The target was a DUF6878 domain-containing protein from Rhodobacterales.

Target sequence: MTNPQIDYAALAAEWRAERETSLKASREALVAQLRTLGISEVTAEYEGYGDSGNVEDVTVQPVEVKLPEALATEVGDFAWSLAYHHHPGFENNEGGYGTLTWDIAADSITLDHADRFVDCSHSYDEGL

Starting nanobody, numbered sequentially along the chain: EVQLVESGGGLVQAGGSLRLSCVASGITDSSRLMAWYRQPPGNERDWVATIHDDLTTDADSVKGRFTVSRDNAKNTLYLQMNSLEPEDTATYYCWDLRNKIWGQGTLVTVSS

Predicted structure:
């Protein structure tokens, strides 16, 4: 009996497909709830640094609509997961941040994402 | 670990009714958003209905005919399906948003 051969490329493809399926399901369920509440736009700001991160604020339009806290949490988790899907590991080292904007009527999402980096400044001193 | 088990599927004549159940077991948290999906033979999985706390939302194709509900004490999600038509034939899955897991599915066949 031969040892089973692990195909890491196929396993990685399956995991990516599972993430995409999960994101699609979450998006469909969330947009349905947001539409029922009369929300036209969601904005979520996210930040990652030091191998960690979170979504600071989830805000909606029109501003007078009250977003239940539990739903805001789920929207924030979705925003993080989507940002990570498109920018894997962005929270590592110097990190990154961005804004997710979600047009609920059209079900259209944009990510305005930034990665941080370190730069150096050089100087010379003479005549000391 | 969370597991979802659907039940209640079967063969029913058009115009009939079925009630599906989805029992959550294992280590569960208080997921507030759950949903039903269905996969017709040879087609992709389609959203059917969502419940979050007491707020329910249904797909247009089932509006007025299907009712989603939940019994938190039993960790059970329900789908009451009335006025079934042959196009409702599908494998029905429940979805837990928080844990990002699917059940195994339960087959509903609606005959004319």
């Amino acid at each position: 009996m031969t040892n089973p051969q692990i195909d890491y490329a196929a396993l990685a493809a399956e995991w990516r497909a599972e993430r995409e399926t999960s994101l699609k399901a979450s998006r469909e369920a969330l947009v349905a709830q947001l539409r029922t509440l009369g929300i036209s736009e969601v904005t979520a700001e996210y930040e990652g640094y030091g191998d960690s991160g979170n979504v600071e604020d989830v805000t909606v339009q029109p501003v007078e609509v009250k977003l239940p806290e539990a739903l805001a949490t789920e929207v924030g988790d979705f925003a993080w997961s989507l940002a990570y899907h498109h920018h894997p590991g962005f929270e590592n080292n110097e990190g990154g941040y961005g804004t997710l904007t979600w047009d609920i009527a059209a079900d259209s999402i944009t990510l305005d994402h930034a990665d941080r980096f370190v730069d150096c400044s050089h100087s010379y001193d003479e005549g000391l | 670990e969370v597991q979802l088990v659907e039940s209640g599927g079967g063969l029913v004549q058009a115009g009939g009714s079925l009630r599906l159940s989805c029992v959550a077991s294992g280590i569960t948290d208080s997921s507030r958003l759950m949903a039903w999906y269905r996969q017709p033979p040879g087609n992709e999985r389609d959203w059917v209905a969502t419940i979050h706390d007491d707020l329910t939302t249904d797909a247009d194709s089932v509006k007025g005919r299907f009712t989603v509900s939940r019994d938190n004490a039993k960790n059970t999600l329900y789908l009451q399906m009335n006025s079934l038509e042959p196009e409702d034939t599908a494998t029905y899955y429940c979805w837990d948003l928080r844990n990002k897991i699917w059940g195994q599915g339960t087959l509903v066949t609606v005959s004319s």

All structures and outcomes here were computed, and no affinity was measured.

The first step put asparagine in place of Leu33, in the binder's CDR1. Modelled with the target, the variant seemed a far weaker binder than the starting design, which remained the template, the best design so far. Leucine had packed against the target's Ala29, whereas asparagine left no reliable pose. A polar amide is costly to bury without hydrogen-bond partners, so this position probably needed a nonpolar side chain.

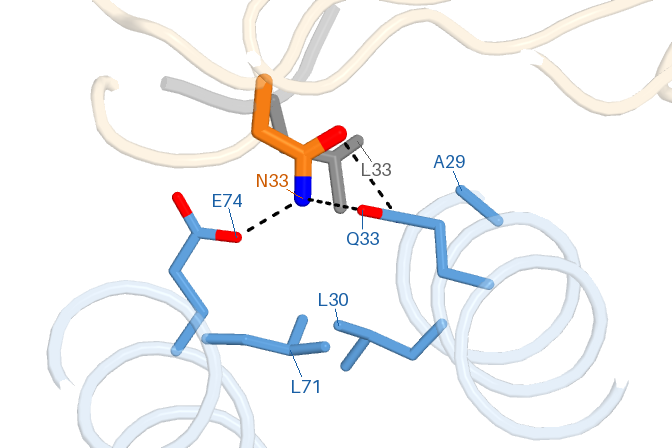
Asparagine in place of binder Leu33 near target Ala29, Leu71 and Glu74, with the old side chain gray, the new one orange and target residues blue. These views use one predicted model apiece and draw its polar contacts as dashes; some don't hold up in repeat predictions, and the text doesn't count them.

Given arginine in place of Lys100, in the binder's CDR3, the model expected greatly diminished binding, and the swap was dropped. Lysine had only grazed the target's Ser22 and Ser81, and the positive charge was preserved, yet the variant could not be placed with confidence. Such light contacts did not explain so large a loss.

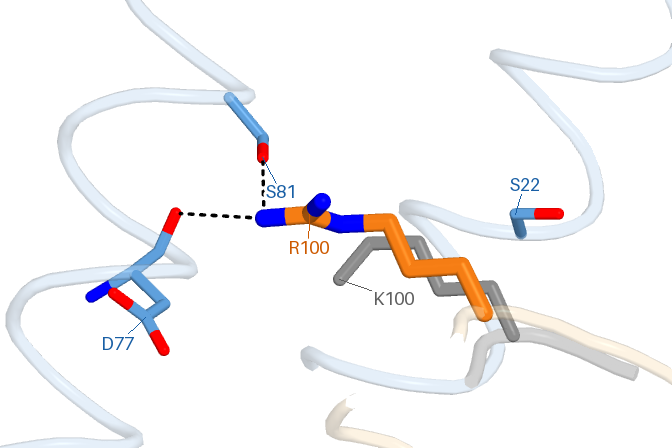
Arginine in place of binder Lys100, with target Ser22, Asp77 and Ser81.

For threonine in place of Arg32, in the binder's CDR1, the predicted effect on binding was about nil, and the template stayed. Arginine had rested against the target's Ala70, which the shorter threonine only brushed. Neither that packing nor the charge appeared to matter much.

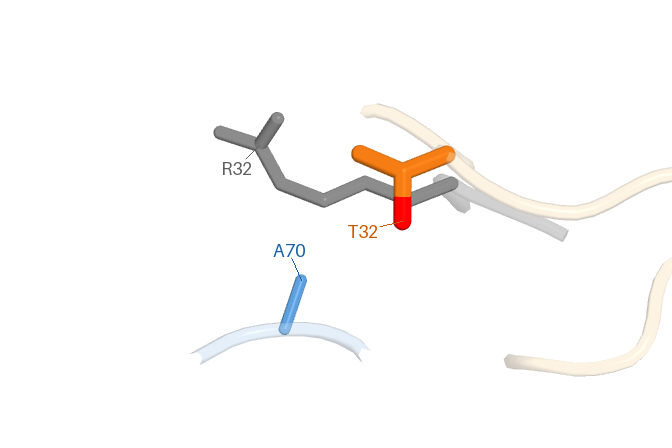
Threonine in place of binder Arg32, with target Ala70.

Introduced into the template's CDR2, glycine in place of Thr57 produced a large predicted loss in binding and was discarded. Threonine had packed on the target's Ala32 and hydrogen-bonded to its Thr36. Glycine has no side chain for either job and also loosens the backbone, which may be why no dependable pose emerged.

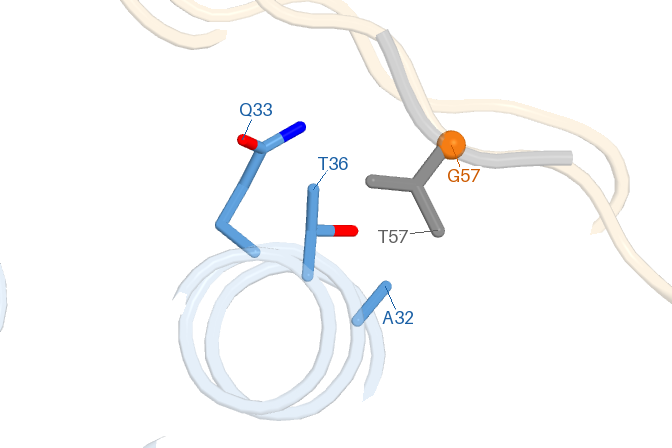
Glycine in place of binder Thr57, with target Ala32, Gln33 and Thr36.

The variant with isoleucine in place of the binder's Leu33 was modelled as a stronger binder and became the template. Where leucine had met the target's Ala29, isoleucine packed against its Leu71 and Glu74. The binder's His52 gained contact with target Pro68 and left Gln33, its Thr57 gained a hydrogen bond to Gln33, and its Trp102 lost target Thr21. The two isomers are similarly hydrophobic, so the gain probably came from shape: isoleucine branches closer to the backbone.

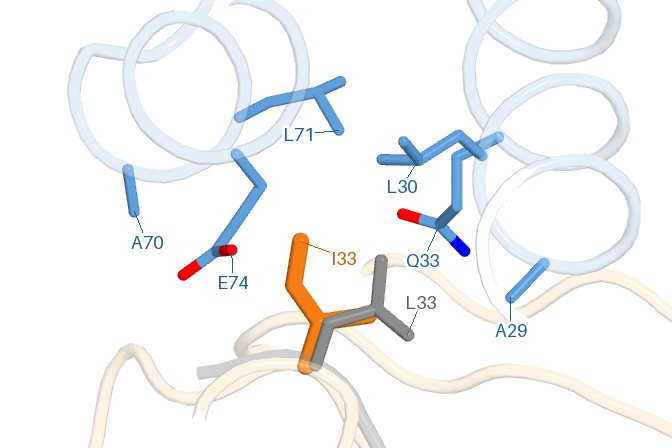
Isoleucine in place of binder Leu33, with target Ala29, Leu71 and Glu74.

Given serine in place of Thr56 together with glycine in place of Thr57, both in the binder's CDR2, the model expected much poorer binding. Neither swap was kept. Thr56 had only skimmed the target's Gln33 and Thr36, while Thr57 had hydrogen-bonded to both and packed on Ala32. No trustworthy pose remained. Glycine alone had done the same to the earlier template, making it the likelier cause.

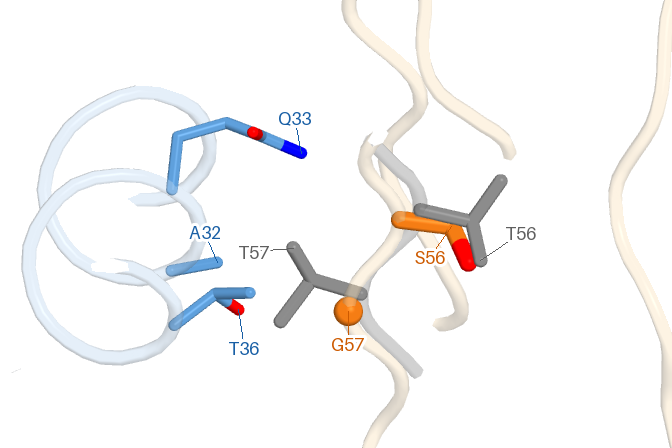
Serine and glycine in place of binder Thr56 and Thr57, with target Ala32, Gln33 and Thr36.

The computed effect of methionine in place of Leu97, in the binder's CDR3, was negligible, so leucine stayed. It had packed against the target's Ser26, Leu30 and Glu74. Methionine kept Leu30 and Glu74 and traded Ser26 for Ala29, apparently an even exchange between nonpolar side chains of similar size.

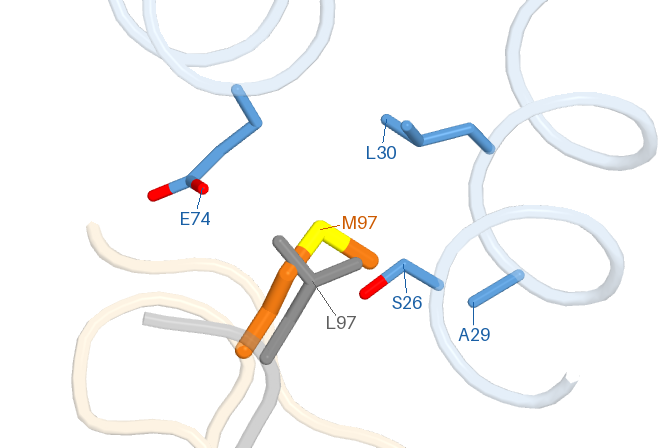
Methionine in place of binder Leu97, with target Ser26, Ala29, Leu30 and Glu74.

Introduced into the template's CDR2, aspartate in place of Thr50 brought a steep fall in predicted binding and was rejected. Threonine had lain against the target's Ala29 and Gln33, but the variant found no convincing pose. Pressing a carboxylate against this uncharged patch would strip away its water with no positive partner to compensate, a plausible reason for the fall.

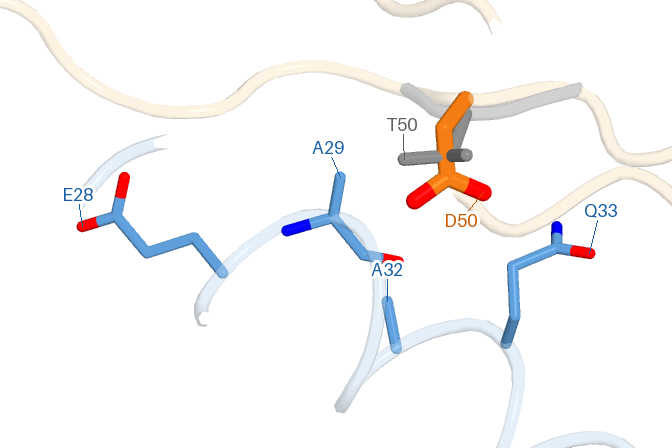
Aspartate in place of binder Thr50, laid onto the earlier design's pose, with target Glu28, Ala29, Ala32 and Gln33.

The variant with glycine in place of the binder's Leu97 seemed a weaker binder in the model and was set aside. Leucine's packing on the target's Ser26, Leu30 and Glu74 shrank to a faint touch on Glu74. The binder's Ile33 also shifted from target Leu71 to Ala29, while its His52 picked up Leu71. Since methionine had been tolerated, the likely trouble was the empty space left at position 97.

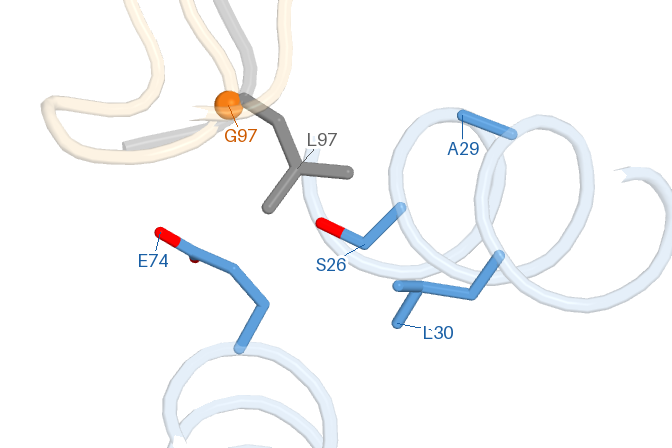
Glycine in place of binder Leu97, with target Ser26, Leu30 and Glu74.

Given serine in place of the binder's Thr57, the model expected improved binding, and this variant became the template. Serine preserved the packing on the target's Ala32 and the hydrogen bonds to Gln33 and Thr36, and added one to the backbone of Ala32. Shedding threonine's methyl group may have let the hydroxyl settle closer to the helix. Unlike glycine, serine trimmed the side chain while keeping its hydrogen-bonding group.

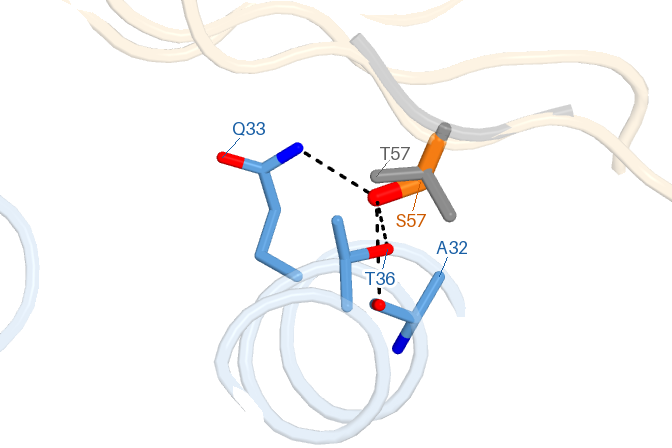
Serine in place of binder Thr57, with target Ala32, Gln33 and Thr36.

For glycine in place of Leu55 in the binder's CDR2, paired with asparagine in place of Leu97 in CDR3, the predicted effect was strongly unfavorable. The template stood. Leu55 had packed on the target's Gln33, Thr36 and Leu37 and hydrogen-bonded to Gln33 through its backbone, whereas glycine made no lasting contact. Asn97 gave up target Leu30 but hydrogen-bonded to Ser26 and Glu74. The binder's Ile33 also lost target Leu71, and its His52 moved from Pro68 and Ala70 to Gln33. Losing Leu55 looked the more damaging change, though this step could not separate the two.

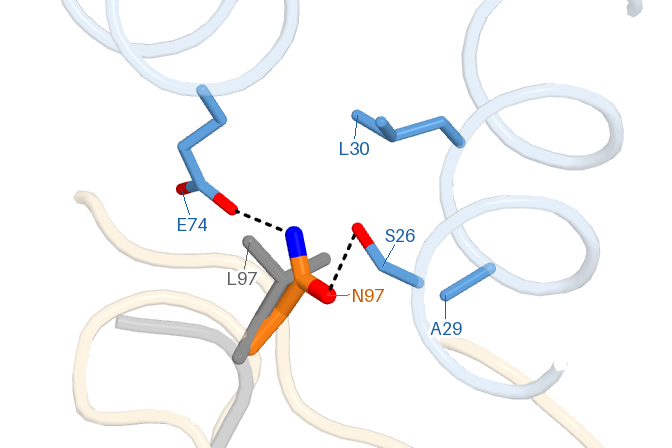
Asparagine in place of binder Leu97, with target Ser26, Leu30 and Glu74.

Introduced into the template's CDR1, asparagine in place of Ser31 produced no net change in predicted binding and was not adopted. Both residues made only glancing contact with the target's Ala70. One small polar side chain for another probably mattered little at the rim of the interface.

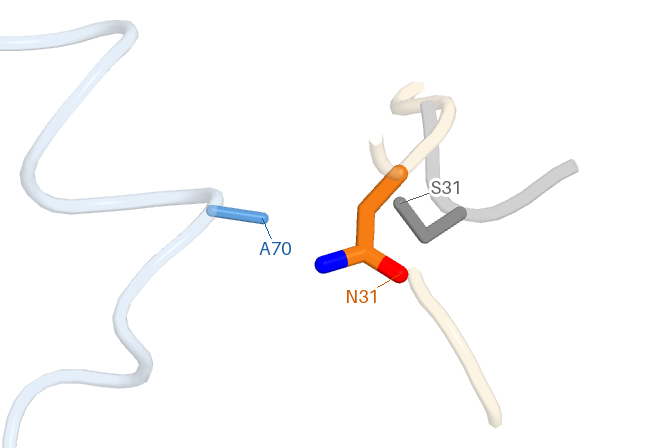
Asparagine in place of binder Ser31, with target Ala70.

The variant with serine in place of His52 in CDR2 and asparagine in place of Leu97 in CDR3 was modelled as a stronger binder, and both swaps entered the template. Histidine had packed on the target's Pro68 and Ala70, while serine hydrogen-bonded to Gln33 instead. Asn97 again exchanged packing on target Leu30 for hydrogen bonds to Ser26 and Glu74. The binder's Thr50 gained hydrogen bonds to the target's Ala29 backbone and, through its own backbone, to Gln33, although its Trp47 lost target Glu28.

Polar groups with suitable partners had apparently more than repaid the lost packing, but neither swap could be credited alone. The result also strengthened the suspicion that removing Leu55 had spoiled the earlier pairing with Asn97.

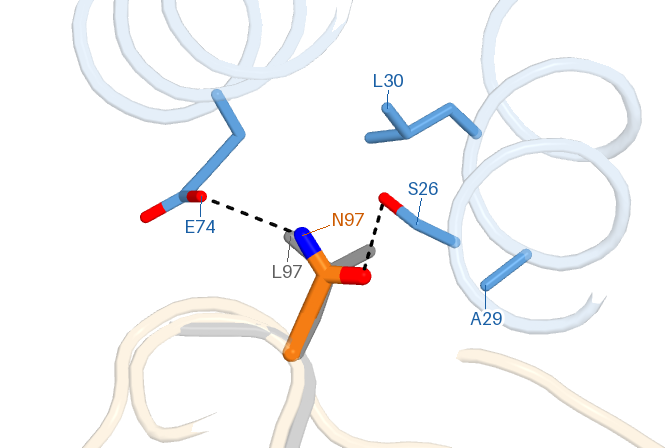
Asparagine in place of binder Leu97, shown beside target Ser26, Ala29, Leu30 and Glu74.

Given alanine in place of the binder's Ser57 and glycine in place of its CDR3 residue Arg98, the model expected diminished binding, so both were dropped. Alanine still packed on the target's Ala32 but lacked serine's hydrogen bonds to Ala32, Gln33 and Thr36. Glycine gave up arginine's salt bridge to target Glu74, which the binder's Lys100 took over. The binder also lost the hydrogen bonds from Thr50 to target Ala29 and from Ser52 to Gln33. Either swap could have contributed, and the substitute salt bridge may have softened the loss.

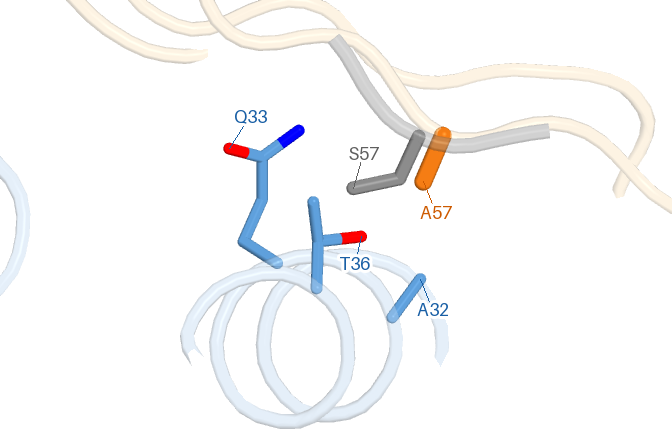
Alanine in place of binder Ser57, with target Ala32, Gln33 and Thr36.

The computed effect of tryptophan in place of the binder's Ile33, with lysine in place of its Arg98, was severely unfavorable, and the template was retained. Tryptophan added the target's Ala29, Leu30 and Gln33 to isoleucine's partners, Leu71 and Glu74. Yet the binder's Thr50 and Ser52 lost their hydrogen bonds to the target, and lysine scarcely reached Glu74, where arginine had formed a salt bridge. A new one between binder Glu44 and target Lys24 did not compensate. The bulky ring may have crowded its neighbors, though lysine could share the blame. Wider contact did not ensure a better fit.

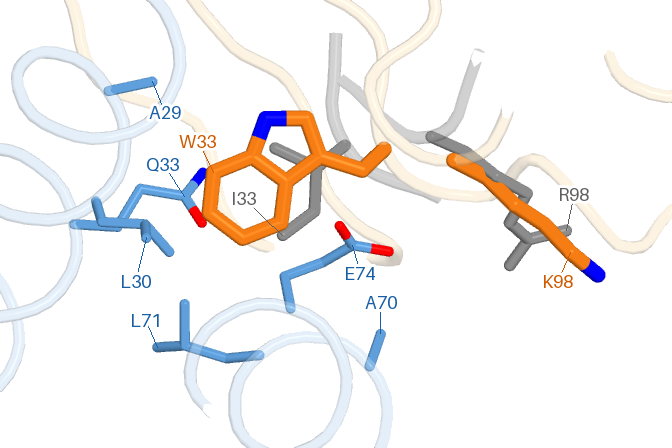
Tryptophan and lysine in place of binder Ile33 and Arg98, with target Ala29, Leu30, Gln33, Leu71 and Glu74.

Introduced into the template, asparagine in place of Thr50 produced a loss in predicted binding and was not carried forward. It kept threonine's packing on the target's Ala29 and Gln33 and the hydrogen bond to the Ala29 backbone, but the bond from its own backbone to Gln33 vanished. The binder's Ile33 left target Leu71 for Ala29 and Gln33 and gained a backbone hydrogen bond to Glu74. Together with the aspartate result, this suggested a snug site that suited threonine's shape and tolerated charge particularly badly.

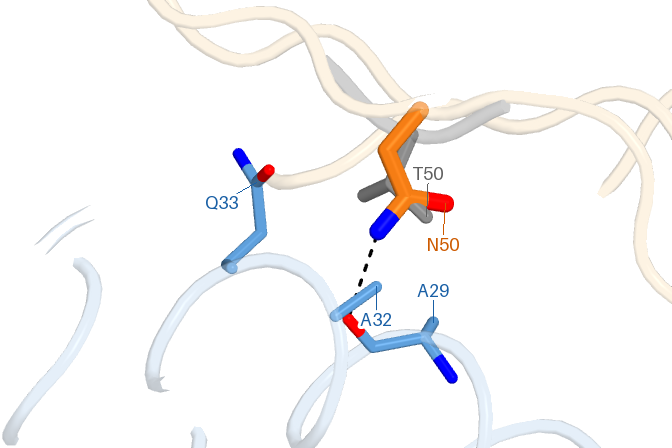
Asparagine in place of binder Thr50, with target Ala29, Ala32 and Gln33.

The variant with isoleucine in place of both Arg32 in CDR1 and Trp95 in CDR3 seemed a much weaker binder when modelled, and it was discarded. Ile32 packed on the target's Ala70 as arginine had, but Ile95 made no steady contact where tryptophan had covered Ser22 and Ala25. The binder's Arg98 exchanged its salt bridge with target Glu74 for a backbone hydrogen bond, and its Thr50 lost the bond to Ala29. Position 32 had tolerated threonine, so the missing tryptophan ring was the likelier cause.

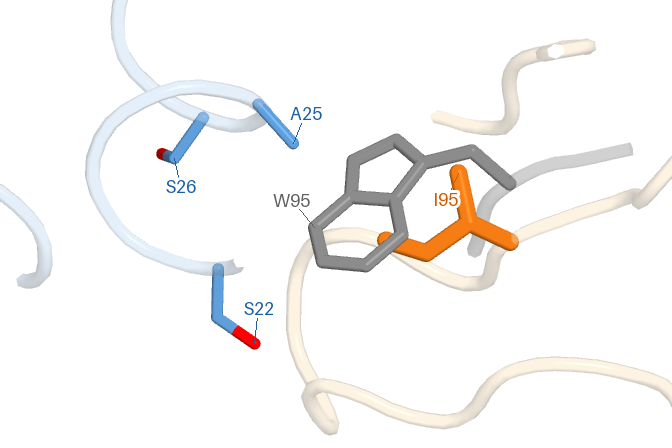
Isoleucine in place of binder Trp95, with target Ser22, Ala25 and Ser26.

Given aspartate in place of the binder's Arg98, the model expected sharply reduced binding, and arginine stayed. Its salt bridge to the target's Glu74 was gone, and no credible pose was found. Reversing the charge presumably turned attraction into repulsion, a harsher change than simply removing the side chain.

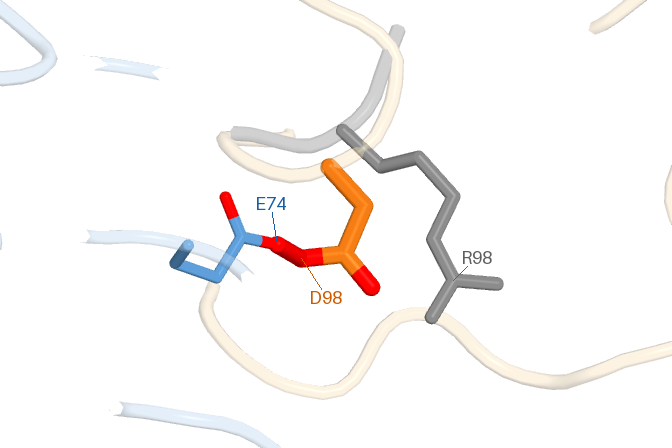
Aspartate in place of binder Arg98, with target Glu74.

For arginine in place of the binder's Ser52, combined with aspartate in place of its Asn97, the predicted effect was heavily unfavorable, and neither was kept. Serine had hydrogen-bonded to the target's Gln33, and asparagine to its Ser26 and Glu74, but the variant had no well-defined pose. Arginine may have been too long for the space, while aspartate would set a negative charge beside Glu74 in place of a hydrogen-bond donor. Their separate effects remained unknown.

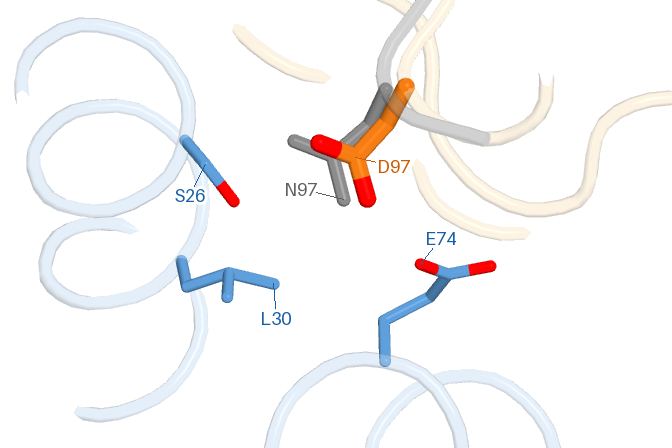
Aspartate in place of binder Asn97, laid onto the earlier design's pose, with target Ser26, Leu30 and Glu74.

The best design overall carried isoleucine in place of Leu33, serine in place of His52, serine in place of Thr57 and asparagine in place of Leu97. Its interface was modelled with confidence, and it was predicted to bind far better than the start.

Its sequence: EVQLVESGGGLVQAGGSLRLSCVASGITDSSRIMAWYRQPPGNERDWVATISDDLTSDADSVKGRFTVSRDNAKNTLYLQMNSLEPEDTATYYCWDNRNKIWGQGTLVTVSS

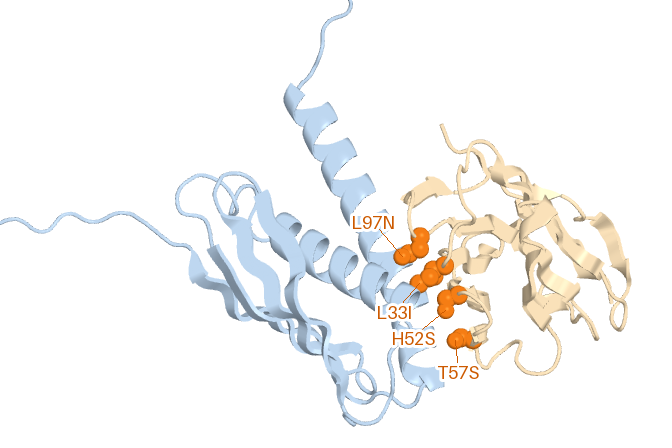
The whole final complex, with the target pale blue, the binder pale orange and side chains that differ from the start as orange spheres.

Against this helical surface, the predictions favored small, uncharged hydroxyl residues around the target's Ala29, Ala32, Gln33 and Thr36, supplied by the binder's Thr50, Ser52 and Ser57. Near target Glu74 they favored arginine at binder position 98 for a salt bridge and, at least alongside Ser52, asparagine at 97 to hydrogen-bond with both Glu74 and Ser26.

They also favored well-fitted nonpolar packing: binder Ile33 against target Leu71, Leu55 against Gln33, Thr36 and Leu37, and Trp95 over Ser22 and Ala25. The binder's framework residues Tyr37 and Trp102 met target Ala25, and Trp47 met Ala32, though none was varied. Binder positions 31 and 32 accepted the polar swaps tried, to no advantage.

The predictions disfavored negative charge at binder positions 50 and 98, asparagine at 33 or 50, glycine at 57 or 97, and, for unclear reasons, arginine at 100. Paired swaps also cautioned, less firmly, against shrinking Leu55 or Trp95, adding bulk at 33 or 52, and placing aspartate at 97.